# Shaping a minibinder against phosphoenolpyruvate--glycerone phosphotransferase

The starting design is an 84-residue minibinder that lays its second and third helices against a phosphoenolpyruvate--glycerone phosphotransferase from Bacillales.

Target sequence: MEHVGIVLVSHSEKAAAGICEILQQVVGEIPVEAAGGLEGGEIGTNFERIQTAIENIHNEKGTIVFYDIGSAQMNAEMAIETLGFENVHLASAPILEGAYLAAVESSVGKSVEEIFVSLNKEFN

Starting design: SNSTFQAQLDGILAKILEVEDPIDKAILLDMLANARGLFAEIIRLQKAGGKANAKKVAKLSQKLRLKIRYIQRETRLILIKQNQ

Backbone model:
Amino acid sequence: MEHVGIVLVSHSEKAAAGICEILQQVVGEIPVEAAGGLEGGEIGTNFERIQTAIENIHNEKGTIVFYDIGSAQMNAEMAIETLGFENVHLASAPILEGAYLAAVESSVGKSVEEIFVSLNKEFN
Amino acid sequence: SNSTFQAQLDGILAKILEVEDPIDKAILLDMLANARGLFAEIIRLQKAGGKANAKKVAKLSQKLRLKIRYIQRETRLILIKQNQ
Repeated sequence: MEHVGIVLVSHSEKAAAGICEILQQVVGEIPVEAAGGLEGGEIGTNFERIQTAIENIHNEKGTIVFYDIGSAQMNAEMAIETLGFENVHLASAPILEGAYLAAVESSVGKSVEEIFVSLNKEFN
Repeated sequence: SNSTFQAQLDGILAKILEVEDPIDKAILLDMLANARGLFAEIIRLQKAGGKANAKKVAKLSQKLRLKIRYIQRETRLILIKQNQ
């Protein structure tokens, strides 16, 4: 069964990878992709890394993208618009807490729509 | 052109400096720094030259125009709220 994929966009490669680790420990086998930092691990956000992460994880069940701040949001929105894939969504919930909730619900087979209902209830 | 990009980025900075909320200002400055980084890469590739780099410059210039539009819109929305 396919699961909703999660993309983690951060200024820090290590932060994105660390959040990915937390999610994998909690839920195990759902698709999670980290897209943090610049080439060489420098702080910043990279449009091409985000685009690649979405391409790697995209499936018919859908994808939710979380971001930390500023250019992470900007680059994530631009990557989603540029790729033009259906069922890829940007979430405004905090990256750790939001991705954690999304990962738990994805692991039990919830749809993007059901996950967004929970995200909006909890963080809006 | 590069002179157009420079003018647009300078204009964005001037508008961001009108933002009073320090968190909003910091967020917009981070977006601007990202766009300036892309502009610097475009300049580097132009100086390096060659057919492959010219193709990359065209793609990156399109991305820079999108980033400029994005930052201009976000800054405008924040300033509209601030002046209400």

On binder helix 2, I27, D30, M31 and N34 meet the target's loop residues H11, T45, I69 and G70 and its helical residues S71 and M74. On binder helix 3, K63, L66, K67, Y70 and I71 cover a helical surface formed by target F47, E48, M74, N75, E77 and M78.

All structures and outcomes here are computed predictions, plausible but untested by experiment. Each mutant is built from, and compared with, the best design so far, called the parent.

## 1. D30V and M31A

Problem: What happens when helix 2 takes both D30V and M31A?

Solution: The mutant is expected to be a much weaker binder, and cannot be placed reliably on the target. Valine cannot make D30's hydrogen bonds to target H11 and S71, and alanine lacks M31's reach toward target G70 and M74. Either loss could be responsible.

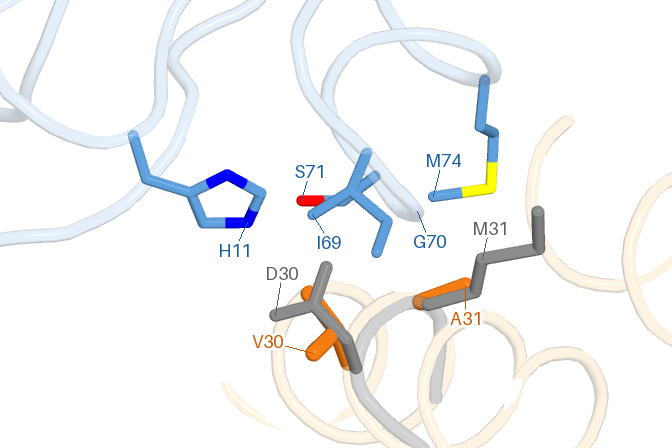
D30V and M31A overlaid on the parent's pose, with old side chains gray, new ones orange, and target residues including H11, S71 and M74 blue. Throughout, dashed lines are the polar contacts of just the one model drawn; a bond that most other predictions lack is treated as absent in the text.

## 2. M31T and Y70R

Problem: How does M31T in helix 2 fare alongside Y70R in helix 3?

Solution: A much weaker binder is expected, with no dependable pose. In the parent, both residues rest on target M74, and Y70 hydrogen-bonds to target E77. More polar side chains may suit that methionine poorly, though the two effects cannot be separated.

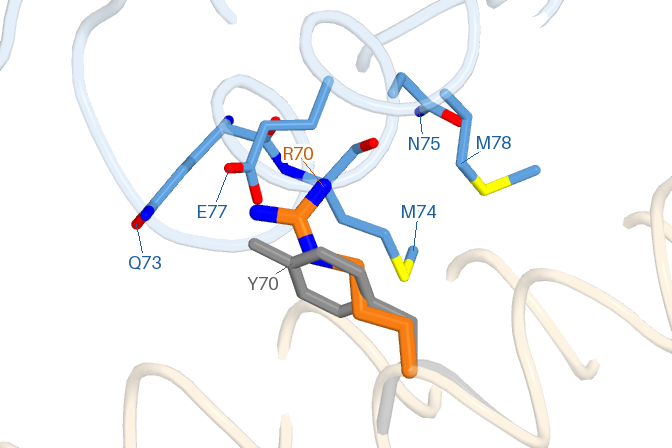
Y70R overlaid on the parent's pose, near target M74, E77 and M78.

## 3. M31V

Problem: What does M31V do by itself?

Solution: It is expected to make a much weaker binder. M31 lies against target G70 and M74, whereas the mutant's placement is uncertain. Valine is also hydrophobic, so shape may be the issue: it branches next to the backbone, which suits helices less well and limits how it can pack.

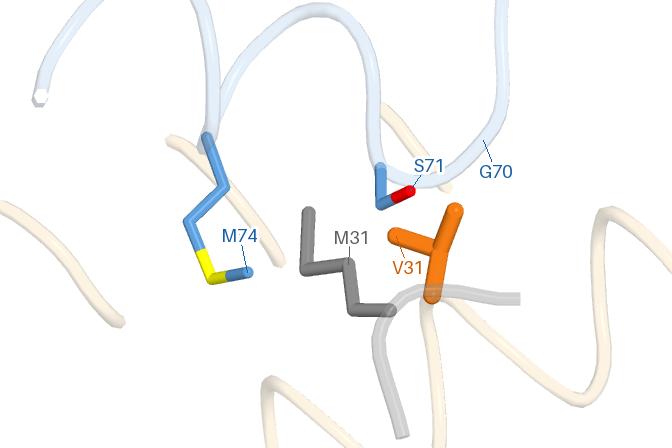
M31V beside target G70, S71 and M74.

## 4. K59Y

Problem: What follows from K59Y, which puts an aromatic ring on helix 3?

Solution: This mutant is expected to be a stronger binder and becomes the parent. K59 has no lasting target contact, while Y59 leans on target E48 and hydrogen-bonds to it. Binder K63 loses its salt bridge to that glutamate, but the tyrosine's packing and bonding apparently more than compensate.

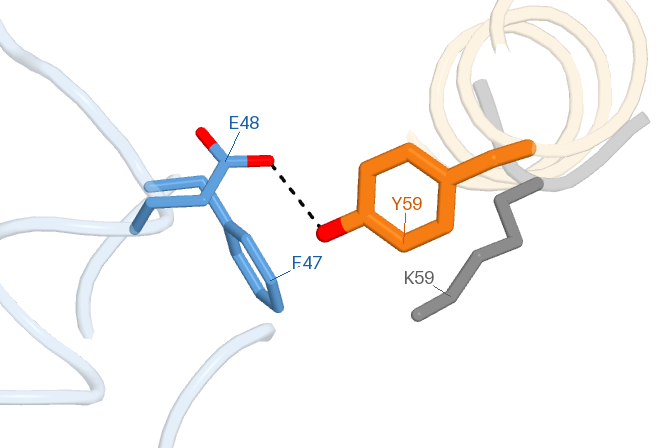
K59Y beside target F47 and E48.

## 5. K67I

Problem: How does the design respond to K67I in helix 3?

Solution: The expected result is a weaker binder. Like lysine, isoleucine touches target M74 and M78, but it drops the hydrogen bond to target N75. Binder K63 regains its salt bridge to target E48. Lysine's slender, flexible chain may fit here better than a branched one.

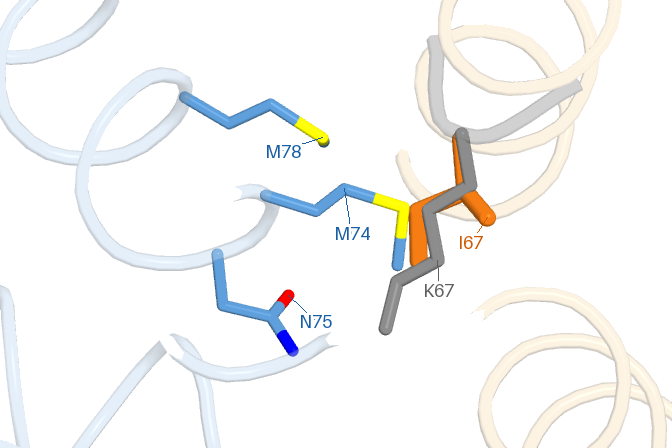
K67I beside target M74, N75 and M78.

## 6. K67Y

Problem: And what about K67Y at the same position?

Solution: It is expected to be a much weaker binder. Yet tyrosine keeps the packing on target M74 and M78 and the hydrogen bond to N75, and binder K63 again pairs with target E48. These contacts do not explain the drop, although a rigid ring might strain the fit.

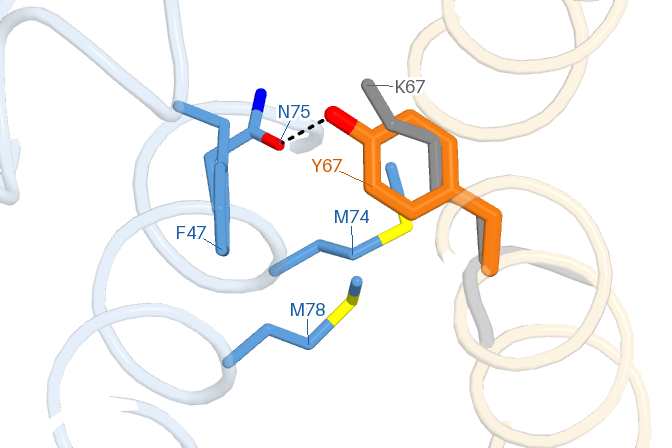
K67Y among target F47, M74, N75 and M78.

## 7. L66R and R69K

Problem: What comes of pairing L66R with R69K on helix 3?

Solution: The pair is expected to give a much weaker binder, whose position on the target is unresolved. L66 contacts target M78 in the parent, while R69 has no steady partner. That makes the bulky arginine at 66 the likelier cause, but neither mutation is tested alone.

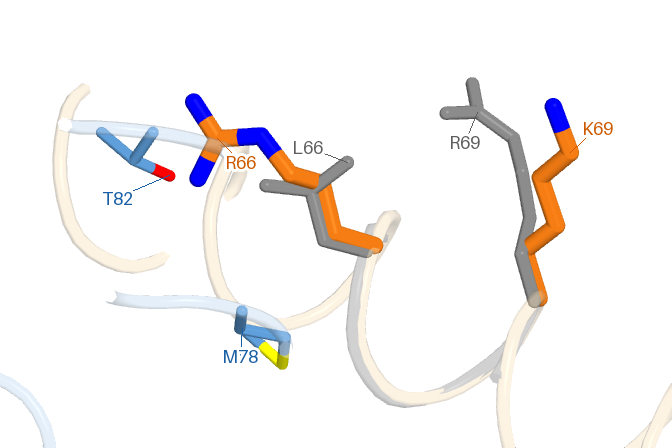
L66R and R69K overlaid on the parent's pose, with target M78 and T82.

## 8. K63L

Problem: What is the effect of K63L, which removes a charge from helix 3?

Solution: A much stronger binder is expected, and K63L joins K59Y in the parent. K63 packs only against target F47, whereas leucine reaches both F47 and M78. This greasy patch probably favors a nonpolar neighbor, and the lysine no longer has a salt bridge to give up.

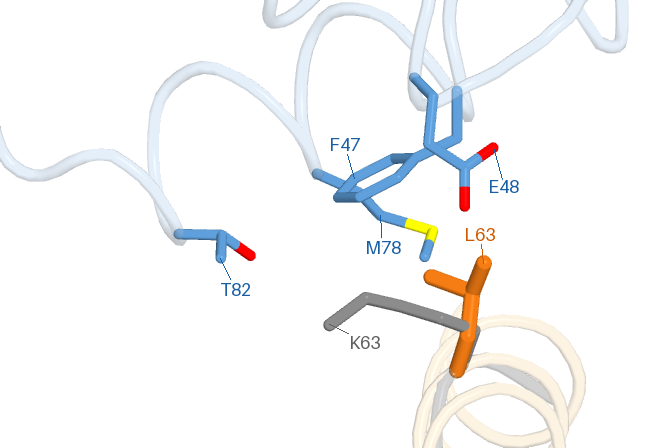
K63L beside target F47, E48 and M78.

## 9. D30S

Problem: How does D30S, a change to a smaller polar residue on helix 2, turn out?

Solution: The mutant is expected to be a much weaker binder and finds no convincing pose. D30 hydrogen-bonds to target H11 and to both the side chain and backbone of target S71. Serine's short, neutral hydroxyl probably cannot replace a carboxylate that accepts several bonds at once.

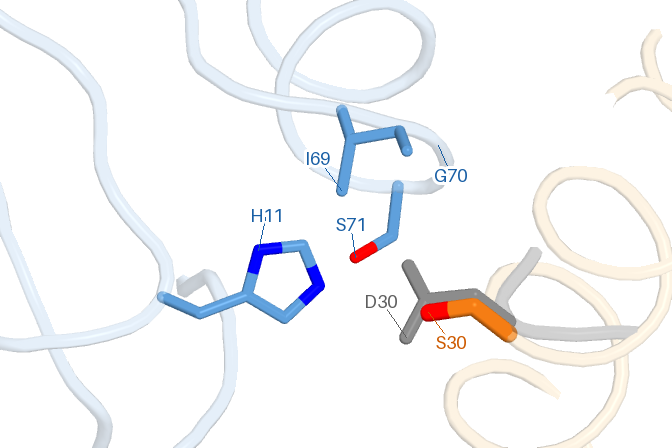
D30S overlaid on the parent's pose, near target H11, G70 and S71.

## 10. I27N and L38T

Problem: What happens when I27N and L38T make helix 2 more polar?

Solution: Together they are expected to yield a stronger binder, and both are carried forward. I27 rests on target I69, while N27 lies against target G70 and hydrogen-bonds to its backbone, a natural partner for an amide. Position 38 has no steady contact before or after.

Elsewhere, binder Y59 and Y70 gain packing on target E48 and M78, respectively. Binder L63 loses touch with M78, and K67 loses its bond to target N75. The new backbone bond plausibly helps, but L38T may contribute too.

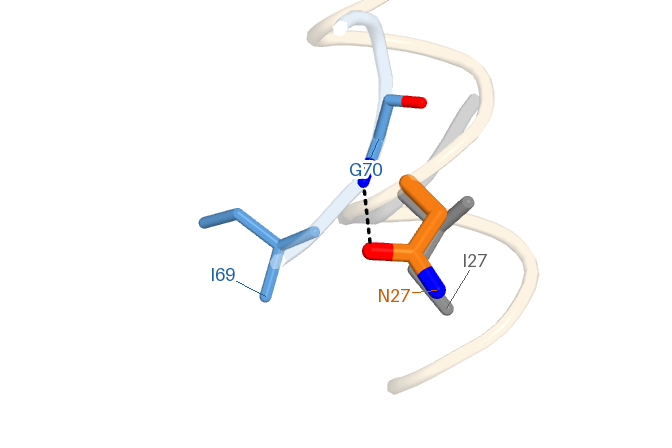
I27N beside target I69 and G70.

## 11. Y70L

Problem: Where does Y70L on helix 3 leave the design?

Solution: It is expected to be a much weaker binder. Leucine keeps target M74 and M78 but loses tyrosine's packing and hydrogen bond with target E77. Binder R73 now forms a salt bridge to E77 and L63 regains M78, while binder E74 brings a like charge near E77. The lost contacts and that repulsion seem to outweigh the gains.

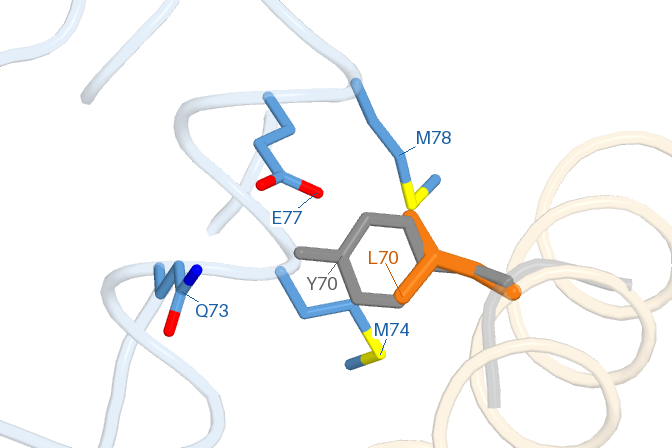
Y70L beside target M74, E77 and M78.

## 12. N27Y

Problem: How does N27Y on helix 2 compare with the parent?

Solution: A weaker binder is expected. Tyrosine covers target I69 and G70, but bonds to the backbone of target D68 instead of G70. The compact asparagine may simply match this loop better, despite covering less of it.

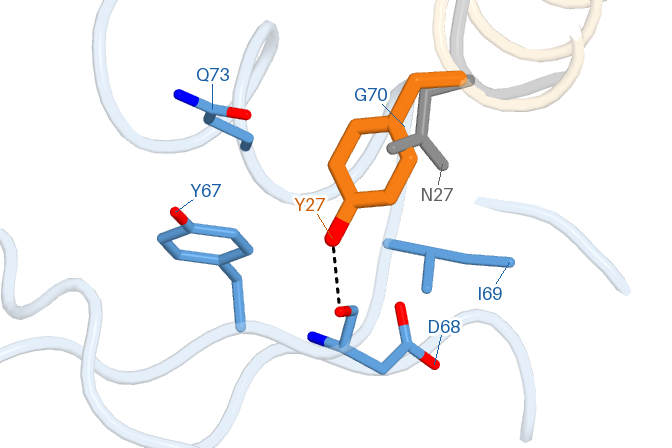
N27Y beside target D68, I69 and G70.

## 13. N34H and Y70K

Problem: What results from N34H on helix 2 with Y70K on helix 3?

Solution: This combination is expected to be a much weaker binder, with no trustworthy placement. N34 bonds to target N75 and the backbone of T45 while nestling against S71 and M74. Histidine may be too bulky there, and lysine lacks the ring that Y70 spreads over target M74, E77 and M78. Either could explain the loss.

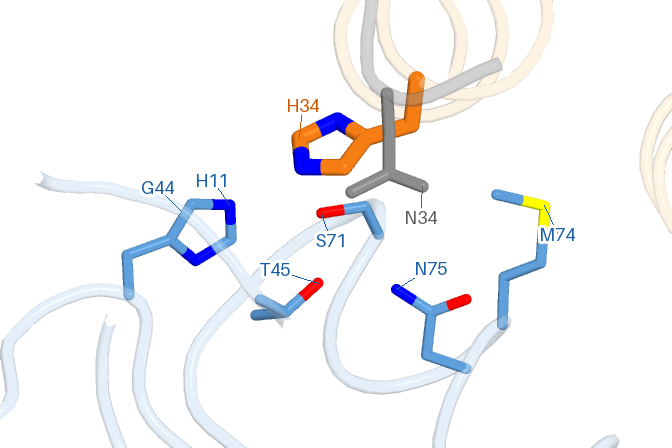
N34H among target T45, S71, M74 and N75.

## 14. N27T

Problem: What does N27T, an exchange of small polar residues, bring?

Solution: It is expected to make a weaker binder. Threonine only grazes target G70, and asparagine's backbone hydrogen bond disappears. Its hydroxyl probably falls short of where the amide reaches.

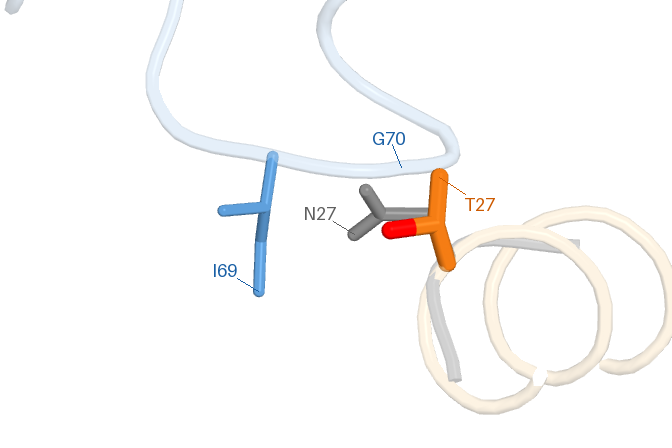
N27T beside target I69 and G70.

## 15. M31G and Y70F

Problem: How do M31G on helix 2 and Y70F on helix 3 fare together?

Solution: The mutant is expected to be a weaker binder. Glycine gives up M31's packing and merely brushes target S71 and M74. Phenylalanine stays on target M74 and E77, but loses M78 and the hydrogen bond to E77. Both may cost something. The drop is milder than with M31V, hinting that branching at 31 hurts more than small size, though the parents differ.

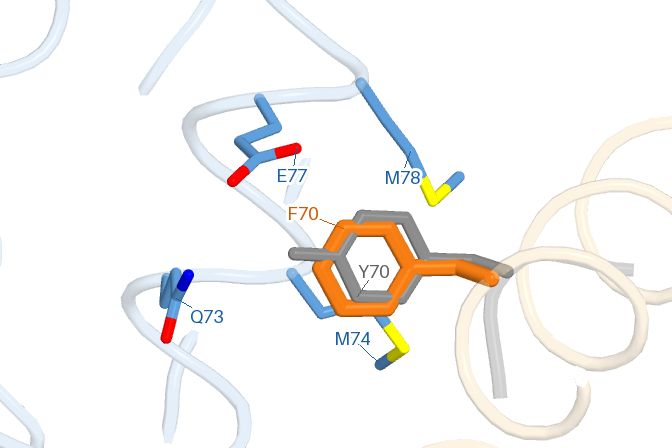
Y70F beside target M74, E77 and M78.

## 16. I71W

Problem: What happens when I71W enlarges a hydrophobic residue on helix 3?

Solution: A much weaker binder is expected. I71 sits against target M74, but tryptophan holds no steady target contact, suggesting that its ring does not fit. An added hydrogen bond from binder N34 to target T45 does not make up the difference.

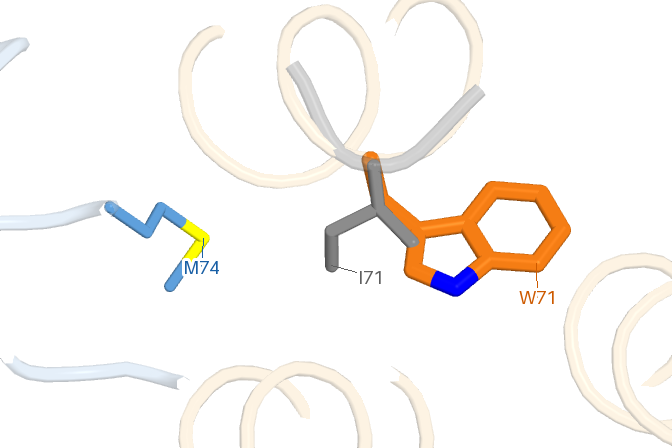
I71W with target M74.

## 17. L66K

Problem: What does L66K on helix 3 do?

Solution: It is expected to bind about as well as the parent, which is retained. Leucine packs against target M78, while lysine only skims M78 and T82. That packing appears dispensable, and positive charge at 66 is unlikely by itself to explain mutant 7.

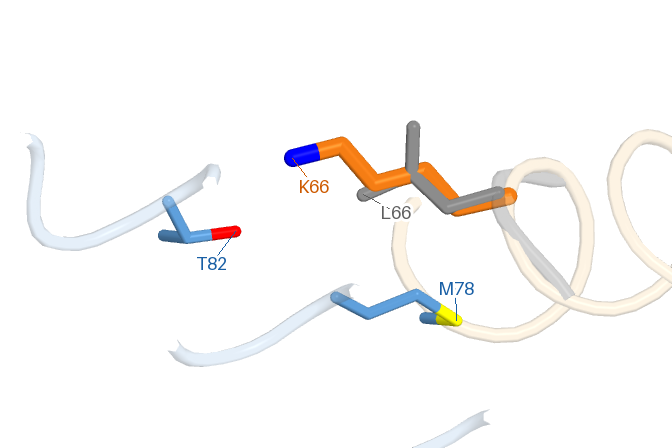
L66K beside target M78 and T82.

## What this target wants from a binder

The best design is mutant 10, carrying I27N, L38T, K59Y and K63L. It has a confidently modelled interface and is expected to be a much stronger binder than the start.

Final design: SNSTFQAQLDGILAKILEVEDPIDKANLLDMLANARGTFAEIIRLQKAGGKANAKKVAYLSQLLRLKIRYIQRETRLILIKQNQ

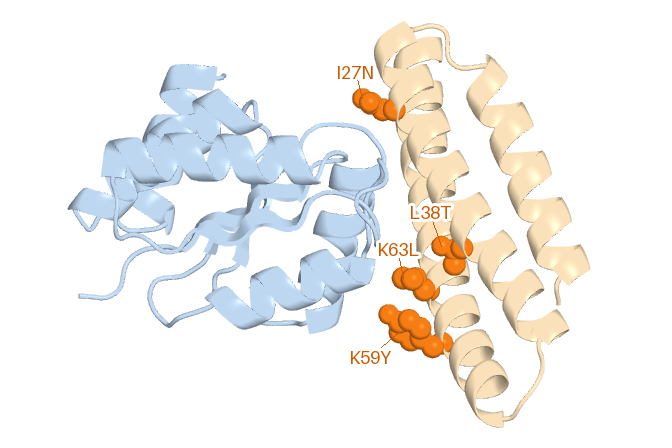
The final complex, with the target pale blue, the binder pale orange and side chains that differ from the start as orange spheres.

The predictions favor well-fitted nonpolar cover for target F47, M74 and M78. Binder M31, Y70, I71 and the flexible stem of K67 surround M74, while leucine at 63 meets F47 and gives the largest predicted gain. Position 66 is more forgiving, accepting leucine or lysine.

Around this core, they favor precisely placed hydrogen bonds: aspartate at 30 for target H11 and S71, asparagine at 27 for the backbone of target G70, and tyrosines at 59 and 70 for target E48 and E77. Binder N34 links target T45 and N75, although its contribution, like that of binder T38, is never isolated.

They disfavor valine at 31, serine at 30, threonine or tyrosine at 27, isoleucine or tyrosine at 67, leucine at 70 and tryptophan at 71. Added bulk or hydrophobicity appears to help only where its shape suits the target surface.